Variants of a minibinder against a cytochrome c domain-containing protein

The target was a bacterial cytochrome c domain-containing protein.

Target sequence: MKKNNMKYIITLVALVVLTSCGDSKKETKATTPIPKKEIKKTPLEASVARGREIYRENCVTCHMTSGKGVPGAFPPLNPSNWLTEKRTESIHAVKYGLKGPIEVNGQSYDNIMLSLGLENDEVVDVMNYTIQTWNSGDIVTLEEVEAVEK

Starting binder sequence: GPLTPEQQLEVLLAKLQRQFAASQLQAAMYWERADEVQADANRAQRAGELKKARRLERLAAKHRGLARELEGNAREVLREIFETIAKLEKFN

The predicted pose of the binder on its target:
């Protein structure tokens, strides 16, 4: 039987909504007044936090909140062999857009990705967000992003 | 094996048709996102959150610009589709 034909492709997009719930407990004993200023984010953690907002505003339209993309249309970032093995090319795609066939995690993609008009420091932050959240790799620096030219 | 010139054009045509559909889909997604962001901007405006409203207006405008760029790309792909069809008709 020809299966891959999905007349109804699985746009099942998994309507499973995972909810996180906050739980508030009794507050009766909450008088420990230790304001710890030393809980500041490392440079990488701060970059990741800024990158999360940049991702939400600029990237989720195609790559989805989960970073899983859309099968056959928009490649995943969660995880992505490009972010781990083709890091310079990934930076180039974010800075300048991408056109032409590519292979991500063994699958082919050939849709355009437009340049989103991000400044170099925003590229640093969104790259750190996507790498640290769903992949692995060293911190992306401004010097590294600036070195990737058109 | 090696494709004939006609088969090469048929492969190209199928690829272009998929690229056209993808560009139209991407444009529609950016239009829809722009509408969502615009609604958020309007809500911020009514709540007196004027800085937030202005940021959201710029974001909505950015998404509308991206949608228009993708529509332009789709028009260029459509032109290539017609050119490819014209070349294929010479084999009949």
């Amino acid at each position: 039987m020809k299966k891959n034909n999905m007349k109804y492709i699985i746009t099942l997009v998994a309507l499973v909504v995972l909810t996180s719930c906050g739980d508030s407990k009794k507050e009766t004993k909450a008088t420990t007044p230790i304001p710890k200023k030393e809980i500041k984010k490392t440079p990488l953690e701060a970059s990741v936090a800024r990158g999360r907002e940049i991702y939400r505003e600029n990237c989720v339209t195609c790559h989805m909140t989960s970073g899983k993309g859309v099968p056959g249309a928009f490649p995943p970032l969660n995880p992505s062999n490009w972010l781990t093995e083709k890091r310079t090319e990934s930076i180039h795609a974010v800075k300048y857009g991408l056109k032409g066939p590519i292979e991500v995690n063994g699958q082919s993609y050939d849709n355009i990705m437009l340049s989103l008009g991000l400044e170099n420091d925003e590229v640093v932050d969104v790259m750190n967000y996507t790498i640290q959240t769903w992949n692995s790799g060293d911190i992306v620096t401004l010097e590294e992003v600036e070195a990737v030219e058109k | 094996g090696p494709l004939t010139p006609e088969q090469q054009l048929e492969v190209l045509l199928a690829k272009l048709q998929r690229q056209f559909a993808a560009s139209q889909l991407q444009a529609a997604m950016y239009w829809e996102r722009a509408d969502e962001v615009q609604a958020d901007a309007n809500r911020a405006q009514r709540a007196g959150e004027l800085k937030k409203a202005r940021r959201l207006e710029r974001l909505a405008a950015k998404h509308r610009g991206l949608a228009r760029e993708l529509e332009g790309n789709a028009r260029e792909v459509l032109r290539e589709i017609f050119e490819t069809i014209a070349k294929l008709e010479k084999f009949n």

All structures and all shifts in binding were predicted by computation, and none was confirmed by measurement.

1. The first mutant carried M29Y, in helix 1 of the binder, where Met29 lay against the target's Thr61 and Phe74. With tyrosine in place, the binder was predicted to underperform the starting design by a wide margin. No reliable bound arrangement emerged, but the rigid, hydroxyl-bearing ring may have fitted poorly where a flexible nonpolar chain had sat. The starting sequence remained the working design.

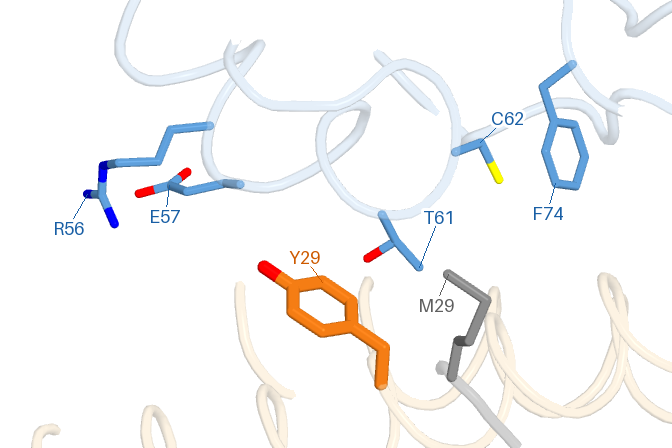
M29Y beside target Thr61, Cys62 and Phe74, with the old side chain in gray, the new one in orange and target residues in blue. Here and below, any dashes link polar atoms that lie close in one sampled model; only those that persist from model to model count as bonds in the text.

2. Q26R and M29E placed charges on neighboring turns of helix 1. Like Met29, Gln26 touched target Phe74, and it also hydrogen-bonded to the backbone of target Ile112. Together the changes severely compromised predicted affinity, and both were dropped. The binder could not be placed with confidence. Burying charges beside an aromatic ring was plausibly costly, though neither change was tested alone.

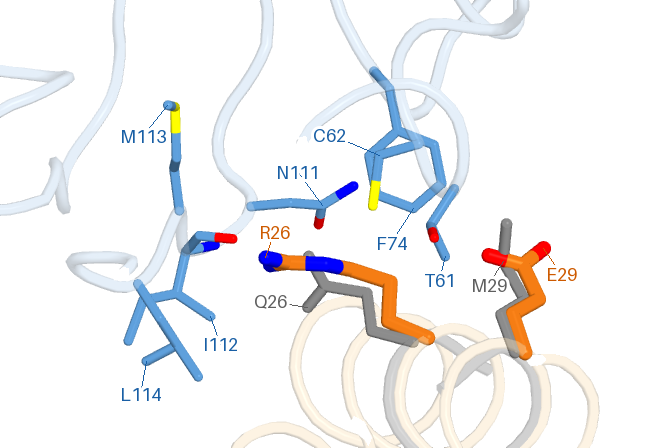
Q26R and M29E with target Thr61, Phe74 and Ile112.

3. K15N and Q26V, both in helix 1, replaced a lysine salt-bridged to target Asp110 and the glutamine bonded to target Ile112. This mutant's predicted affinity decreased, and it was set aside. Its position on the target was uncertain, but a valine side chain cannot make glutamine's hydrogen bond, which offered one explanation.

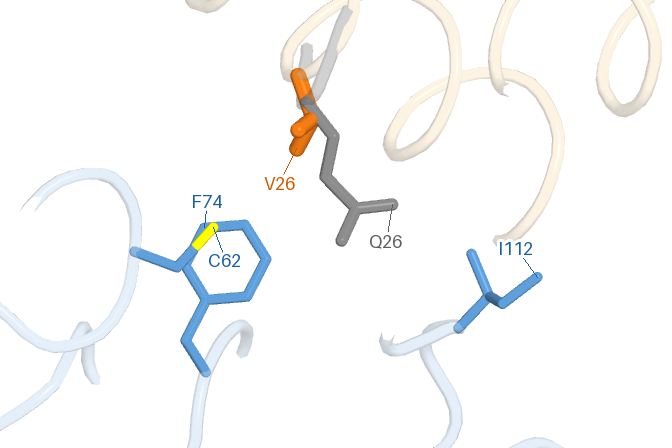
Q26V with target Cys62, Phe74 and Ile112.

4. N42D in helix 1, with K51D and K87R in helix 2, altered residues that had no lasting contact with the target. The computed consequence was essentially preserved binding, and the working design stood. The new side chains also stayed clear of the target, which probably explained why the added negative charge mattered little.

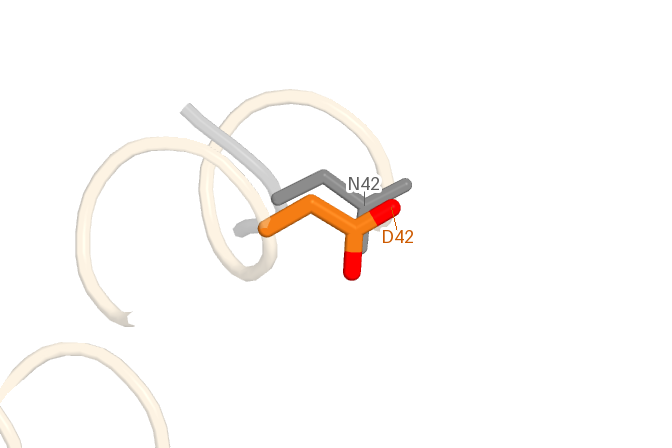
N42D, with no target residue near enough to appear.

5. M29S shortened the residue facing target Thr61 and Phe74, while E69K reversed the charge of a helix 2 glutamate resting on target Leu114. When the pair was modeled, the complex was strongly destabilized, and neither change was kept. No dependable structure resulted. Serine was probably too small and polar to replace methionine, although Lys69 may have shared the responsibility.

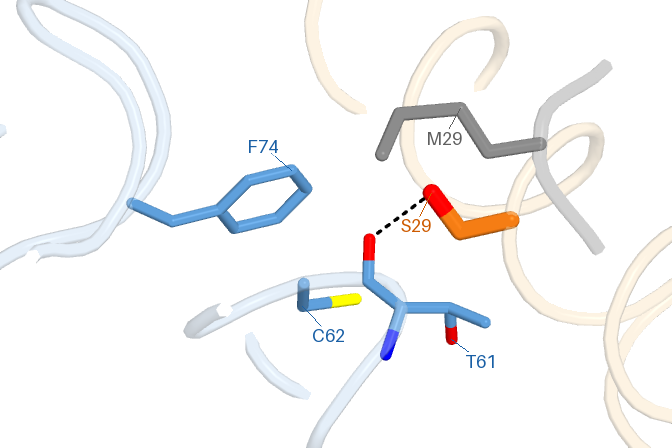
M29S with target Thr61, Cys62 and Phe74.

6. The next mutant combined Q19E, R33F and E69H. In helix 1, Gln19 grazed target Asp110 and Arg33 sat near the like charge of target Arg56; in helix 2, Glu69 leaned on target Leu114. With these changes, the binder was predicted to fall far short of the working design, which was retained. The binding geometry was unresolved. Repulsion between Glu19 and target Asp110, or disturbed packing at position 69, could have outweighed any relief from removing the arginine.

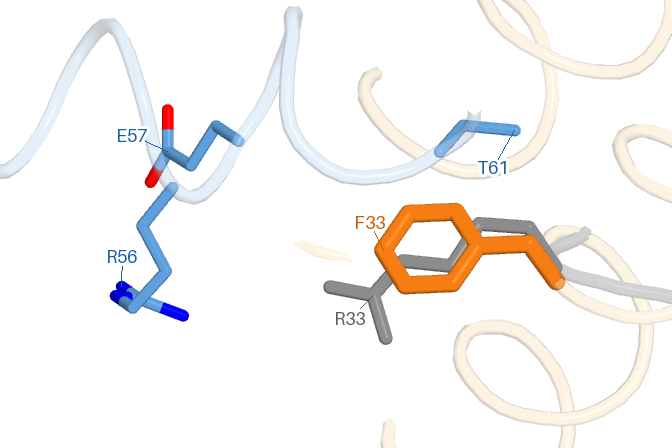
R33F with target Arg56, Glu57 and Thr61.

7. R18H and R55H exchanged two arginines for histidines. Arg18, in helix 1, had no steady partner, whereas Arg55, in helix 2, formed a salt bridge with target Glu57. Introduced into the binder, the changes greatly improved predicted affinity, and this mutant became the working design. His18 hydrogen-bonded to target Asn111, and His55 both lay against Glu57 and hydrogen-bonded to it. Compact rings may have been easier to hold in place than long, mobile arginines, but their separate contributions were unknown.

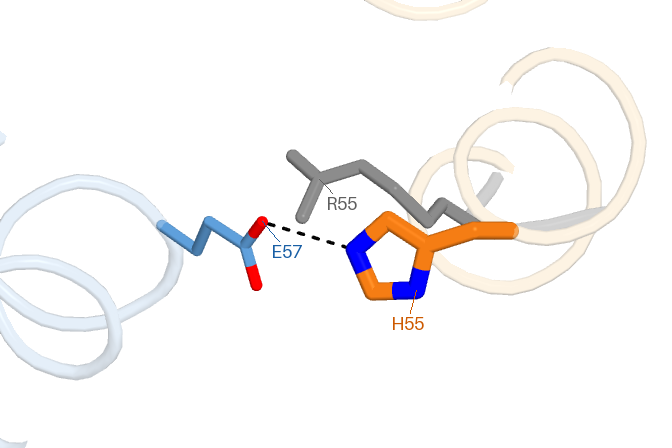
R55H with target Glu57.

8. A22V enlarged a helix 1 alanine that, in the working design, only brushed target Asn111. The mutant's predicted affinity increased, and the change was carried forward. Val22 nestled against target Ala73, Phe74 and Asn111, suggesting that its extra methyl groups filled unused space. His18 meanwhile moved its hydrogen bond from target Asn111 to the backbone of target Gly72, Gln19 bonded to the backbone of target Asp110, and Asn73 came against target Ile112.

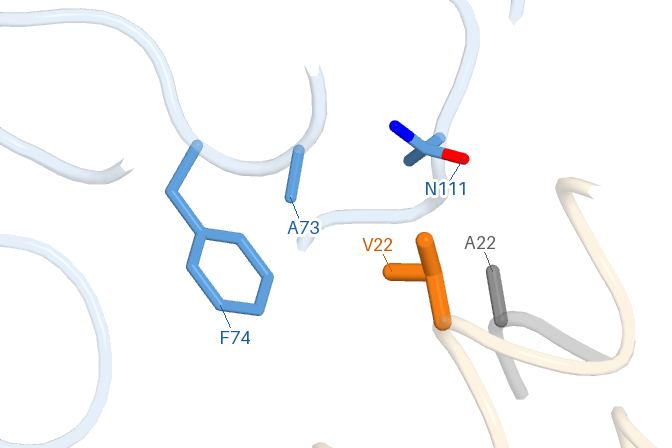
A22V with target Ala73, Phe74 and Asn111.

9. M29L, R33F and L70A came together. At this stage Met29 rested on target Thr61, Arg33 only skimmed target Arg56 and Thr61, and Leu70 in helix 2 contacted target Leu114. The predicted consequence was strengthened binding, and all three entered the working design. Leu29 met target Phe74, and Phe33 lay across target Glu57 and Thr61, while Ala70 scarcely reached Leu114 and the binder's Tyr30 lost contact with Thr61. Better nonpolar packing and the removal of a charge near Arg56 may have outweighed those losses. The result also suggested that R33F was not the main problem in mutant 6, although the background differed.

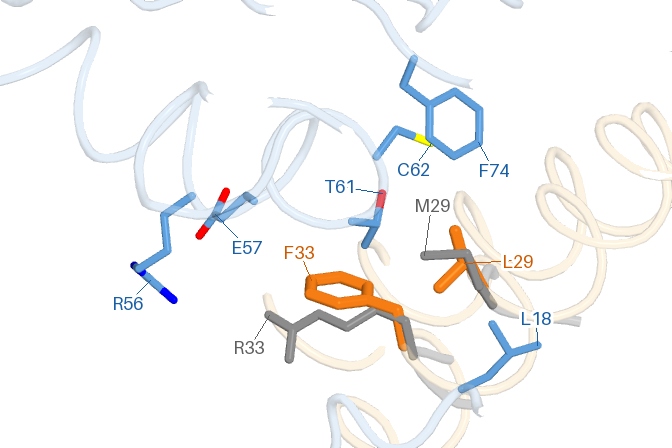
M29L and R33F with target Arg56, Glu57, Thr61 and Phe74.

10. H18K replaced the histidine bonded to the backbone of target Gly72, while I85L in helix 2 and N92Q at the chain's end altered residues without steady target contacts. In the model, the complex was about as stable as before, and the changes were not adopted. Lys18 kept the hydrogen bond and also pressed against Gly72, so a different donor apparently served as well. Leu85 and Gln92 found no partners.

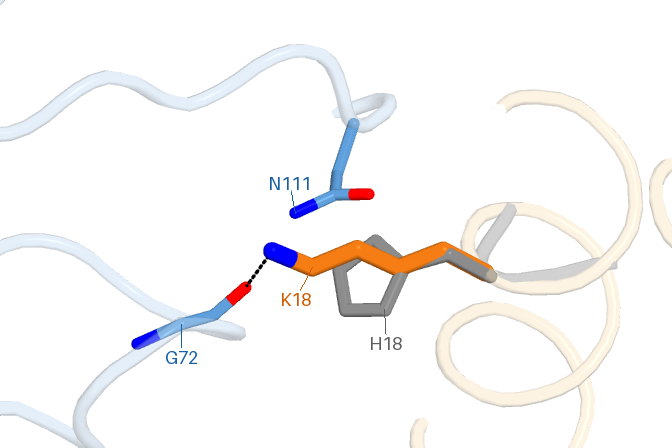
H18K with target Gly72 and Asn111.

11. L88M changed a leucine near the end of helix 2 that did not engage the target. With methionine there, the binder was expected roughly to match the working design, and leucine was kept. Met88 made no lasting contact either, so this exchange of similar nonpolar residues presumably left the interface alone.

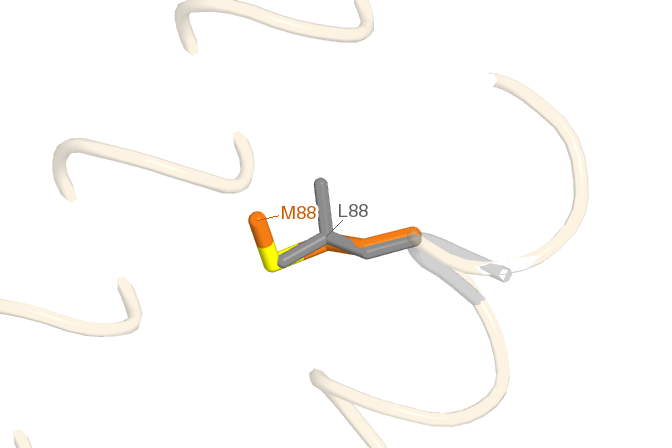
L88M, with no target residue close enough to be shown.

12. K15G removed the helix 1 side chain salt-bridged to target Asp110, and V77F enlarged a helix 2 valine with no steady target contact. The pair gave an improved predicted affinity and joined the working design. Gly15 had no stable partner, but Phe77 reached target Ile112. The new hydrophobic contact was the likelier source of the gain, though neither change was isolated. The salt bridge appeared dispensable here, which cast more suspicion on Q26V in mutant 3.

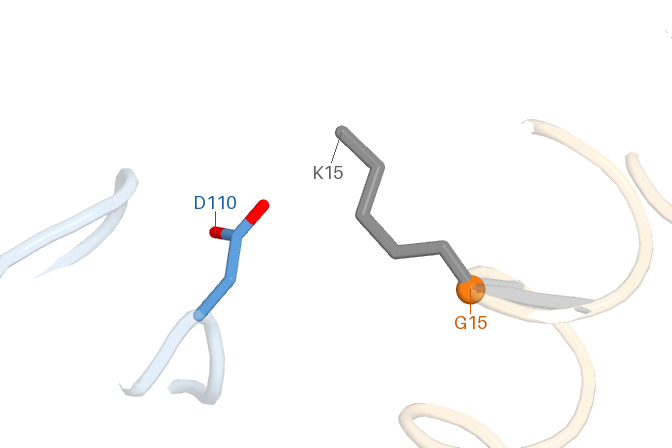
K15G with target Asp110.

13. K62L and E69V made two charged positions in helix 2 nonpolar. Lys62 had hydrogen-bonded to target Asn58 and the backbone of target Leu116, and Glu69 had lain against target Leu114. The mutant's predicted affinity decreased sharply, and it was discarded. No trustworthy pose was obtained. Leucine could supply neither of lysine's bonds, and the short, branched valine may have suited both the contact and the helix poorly.

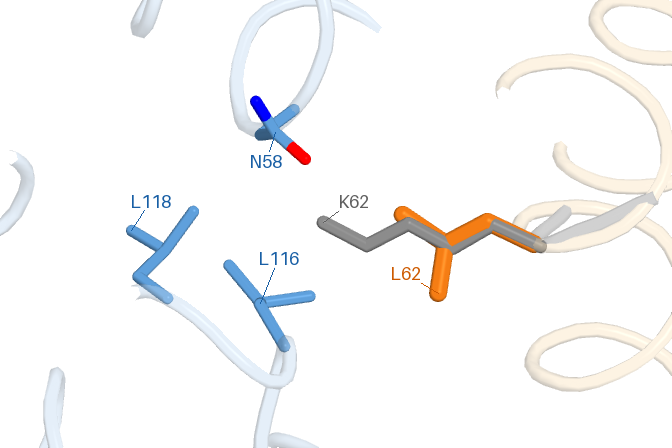
K62L with target Asn58, Leu116 and Leu118.

14. H18Y and F77I replaced the histidine bonded to target Gly72 and the phenylalanine resting on target Ile112. The computed consequence was weakened binding, so the working design was unchanged. Tyr18 kept the backbone bond and lay against Gly72, and the binder's Gln19 and Tyr30 gained packing with target Asp110 and Leu114, respectively. Ile77, however, hardly reached Ile112. That diminished contact was the more probable cause, in keeping with mutant 12, although a cost from tyrosine could not be excluded.

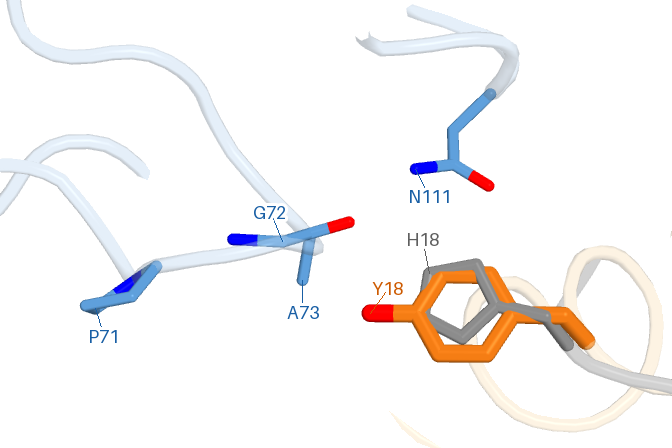
H18Y with target Pro71, Gly72, Ala73 and Asn111.

15. Q19Y, L29Q and F33Y all fell in helix 1. Gln19 had bonded to the backbone of target Asp110, Leu29 had touched target Phe74, and Phe33 had covered target Glu57 and Thr61. When these changes were modeled, the complex was greatly destabilized, and none was retained. The new contacts could not be assigned reliably. A polar residue at position 29 again accompanied a large loss, as in mutants 2 and 5, but either tyrosine might have contributed.

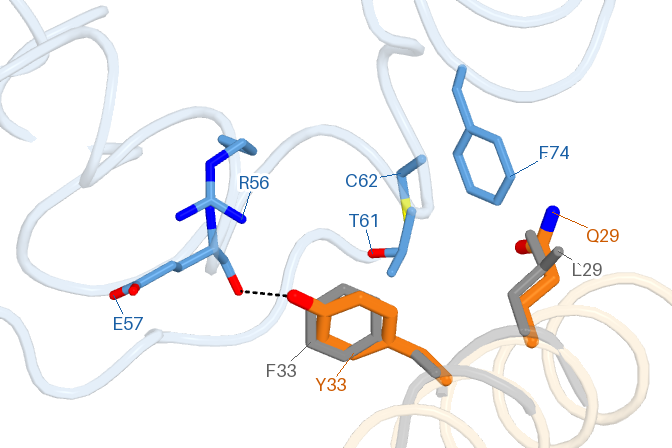
F33Y and L29Q with target Glu57, Thr61 and Phe74.

The best design overall was mutant 12, which was predicted to bind far better than the start. It carried K15G, R18H, A22V, M29L, R33F, R55H, L70A and V77F, and its interface was modeled with confidence.

Final binder sequence: GPLTPEQQLEVLLAGLQHQFAVSQLQAALYWEFADEVQADANRAQRAGELKKARHLERLAAKHRGLAREAEGNAREFLREIFETIAKLEKFN

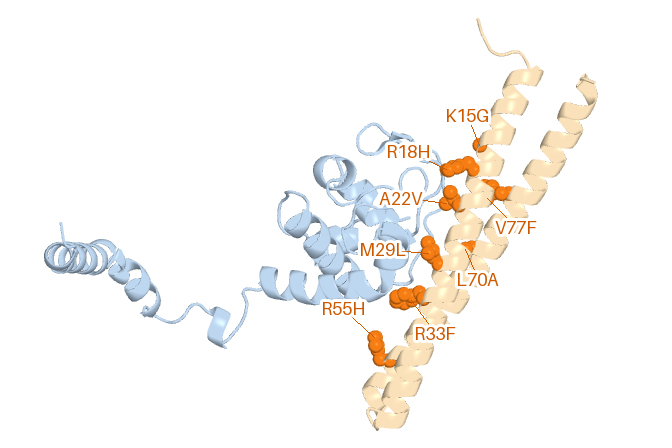
The whole final complex, with the target in pale blue, the binder in pale orange and side chains that differ from the start as orange spheres.

Against this target, the predictions favored nonpolar packing supported by hydrogen bonds to the backbone of its loops. On helix 1, Val22, Leu25, Gln26 and Leu29 gathered around target Phe74, and Phe33 covered target Glu57 and Thr61. Valine was preferred to alanine at position 22, and position 29 did best with leucine or methionine. On helix 2, Leu66 and Glu69 lay against target Leu114, while Asn73 and Phe77 met target Ile112, with position 77 apparently needing the reach of an aromatic ring.

The favored polar residues were His18, Gln19, Gln26 and Lys62, which bonded to the backbones of target Gly72, Asp110, Ile112 and Leu116, respectively; lysine also served at position 18. The binder's His55, Leu59 and His63 engaged target Glu57. Neither starting salt bridge survived in the best design, and changes away from the interface made little predicted difference.

The predictions argued most directly against tyrosine at position 29. On the weaker evidence of combined changes, they also disfavored polar or charged residues there, a shorter side chain at position 77, and the replacements tried for Gln19, Gln26, Lys62 and Glu69.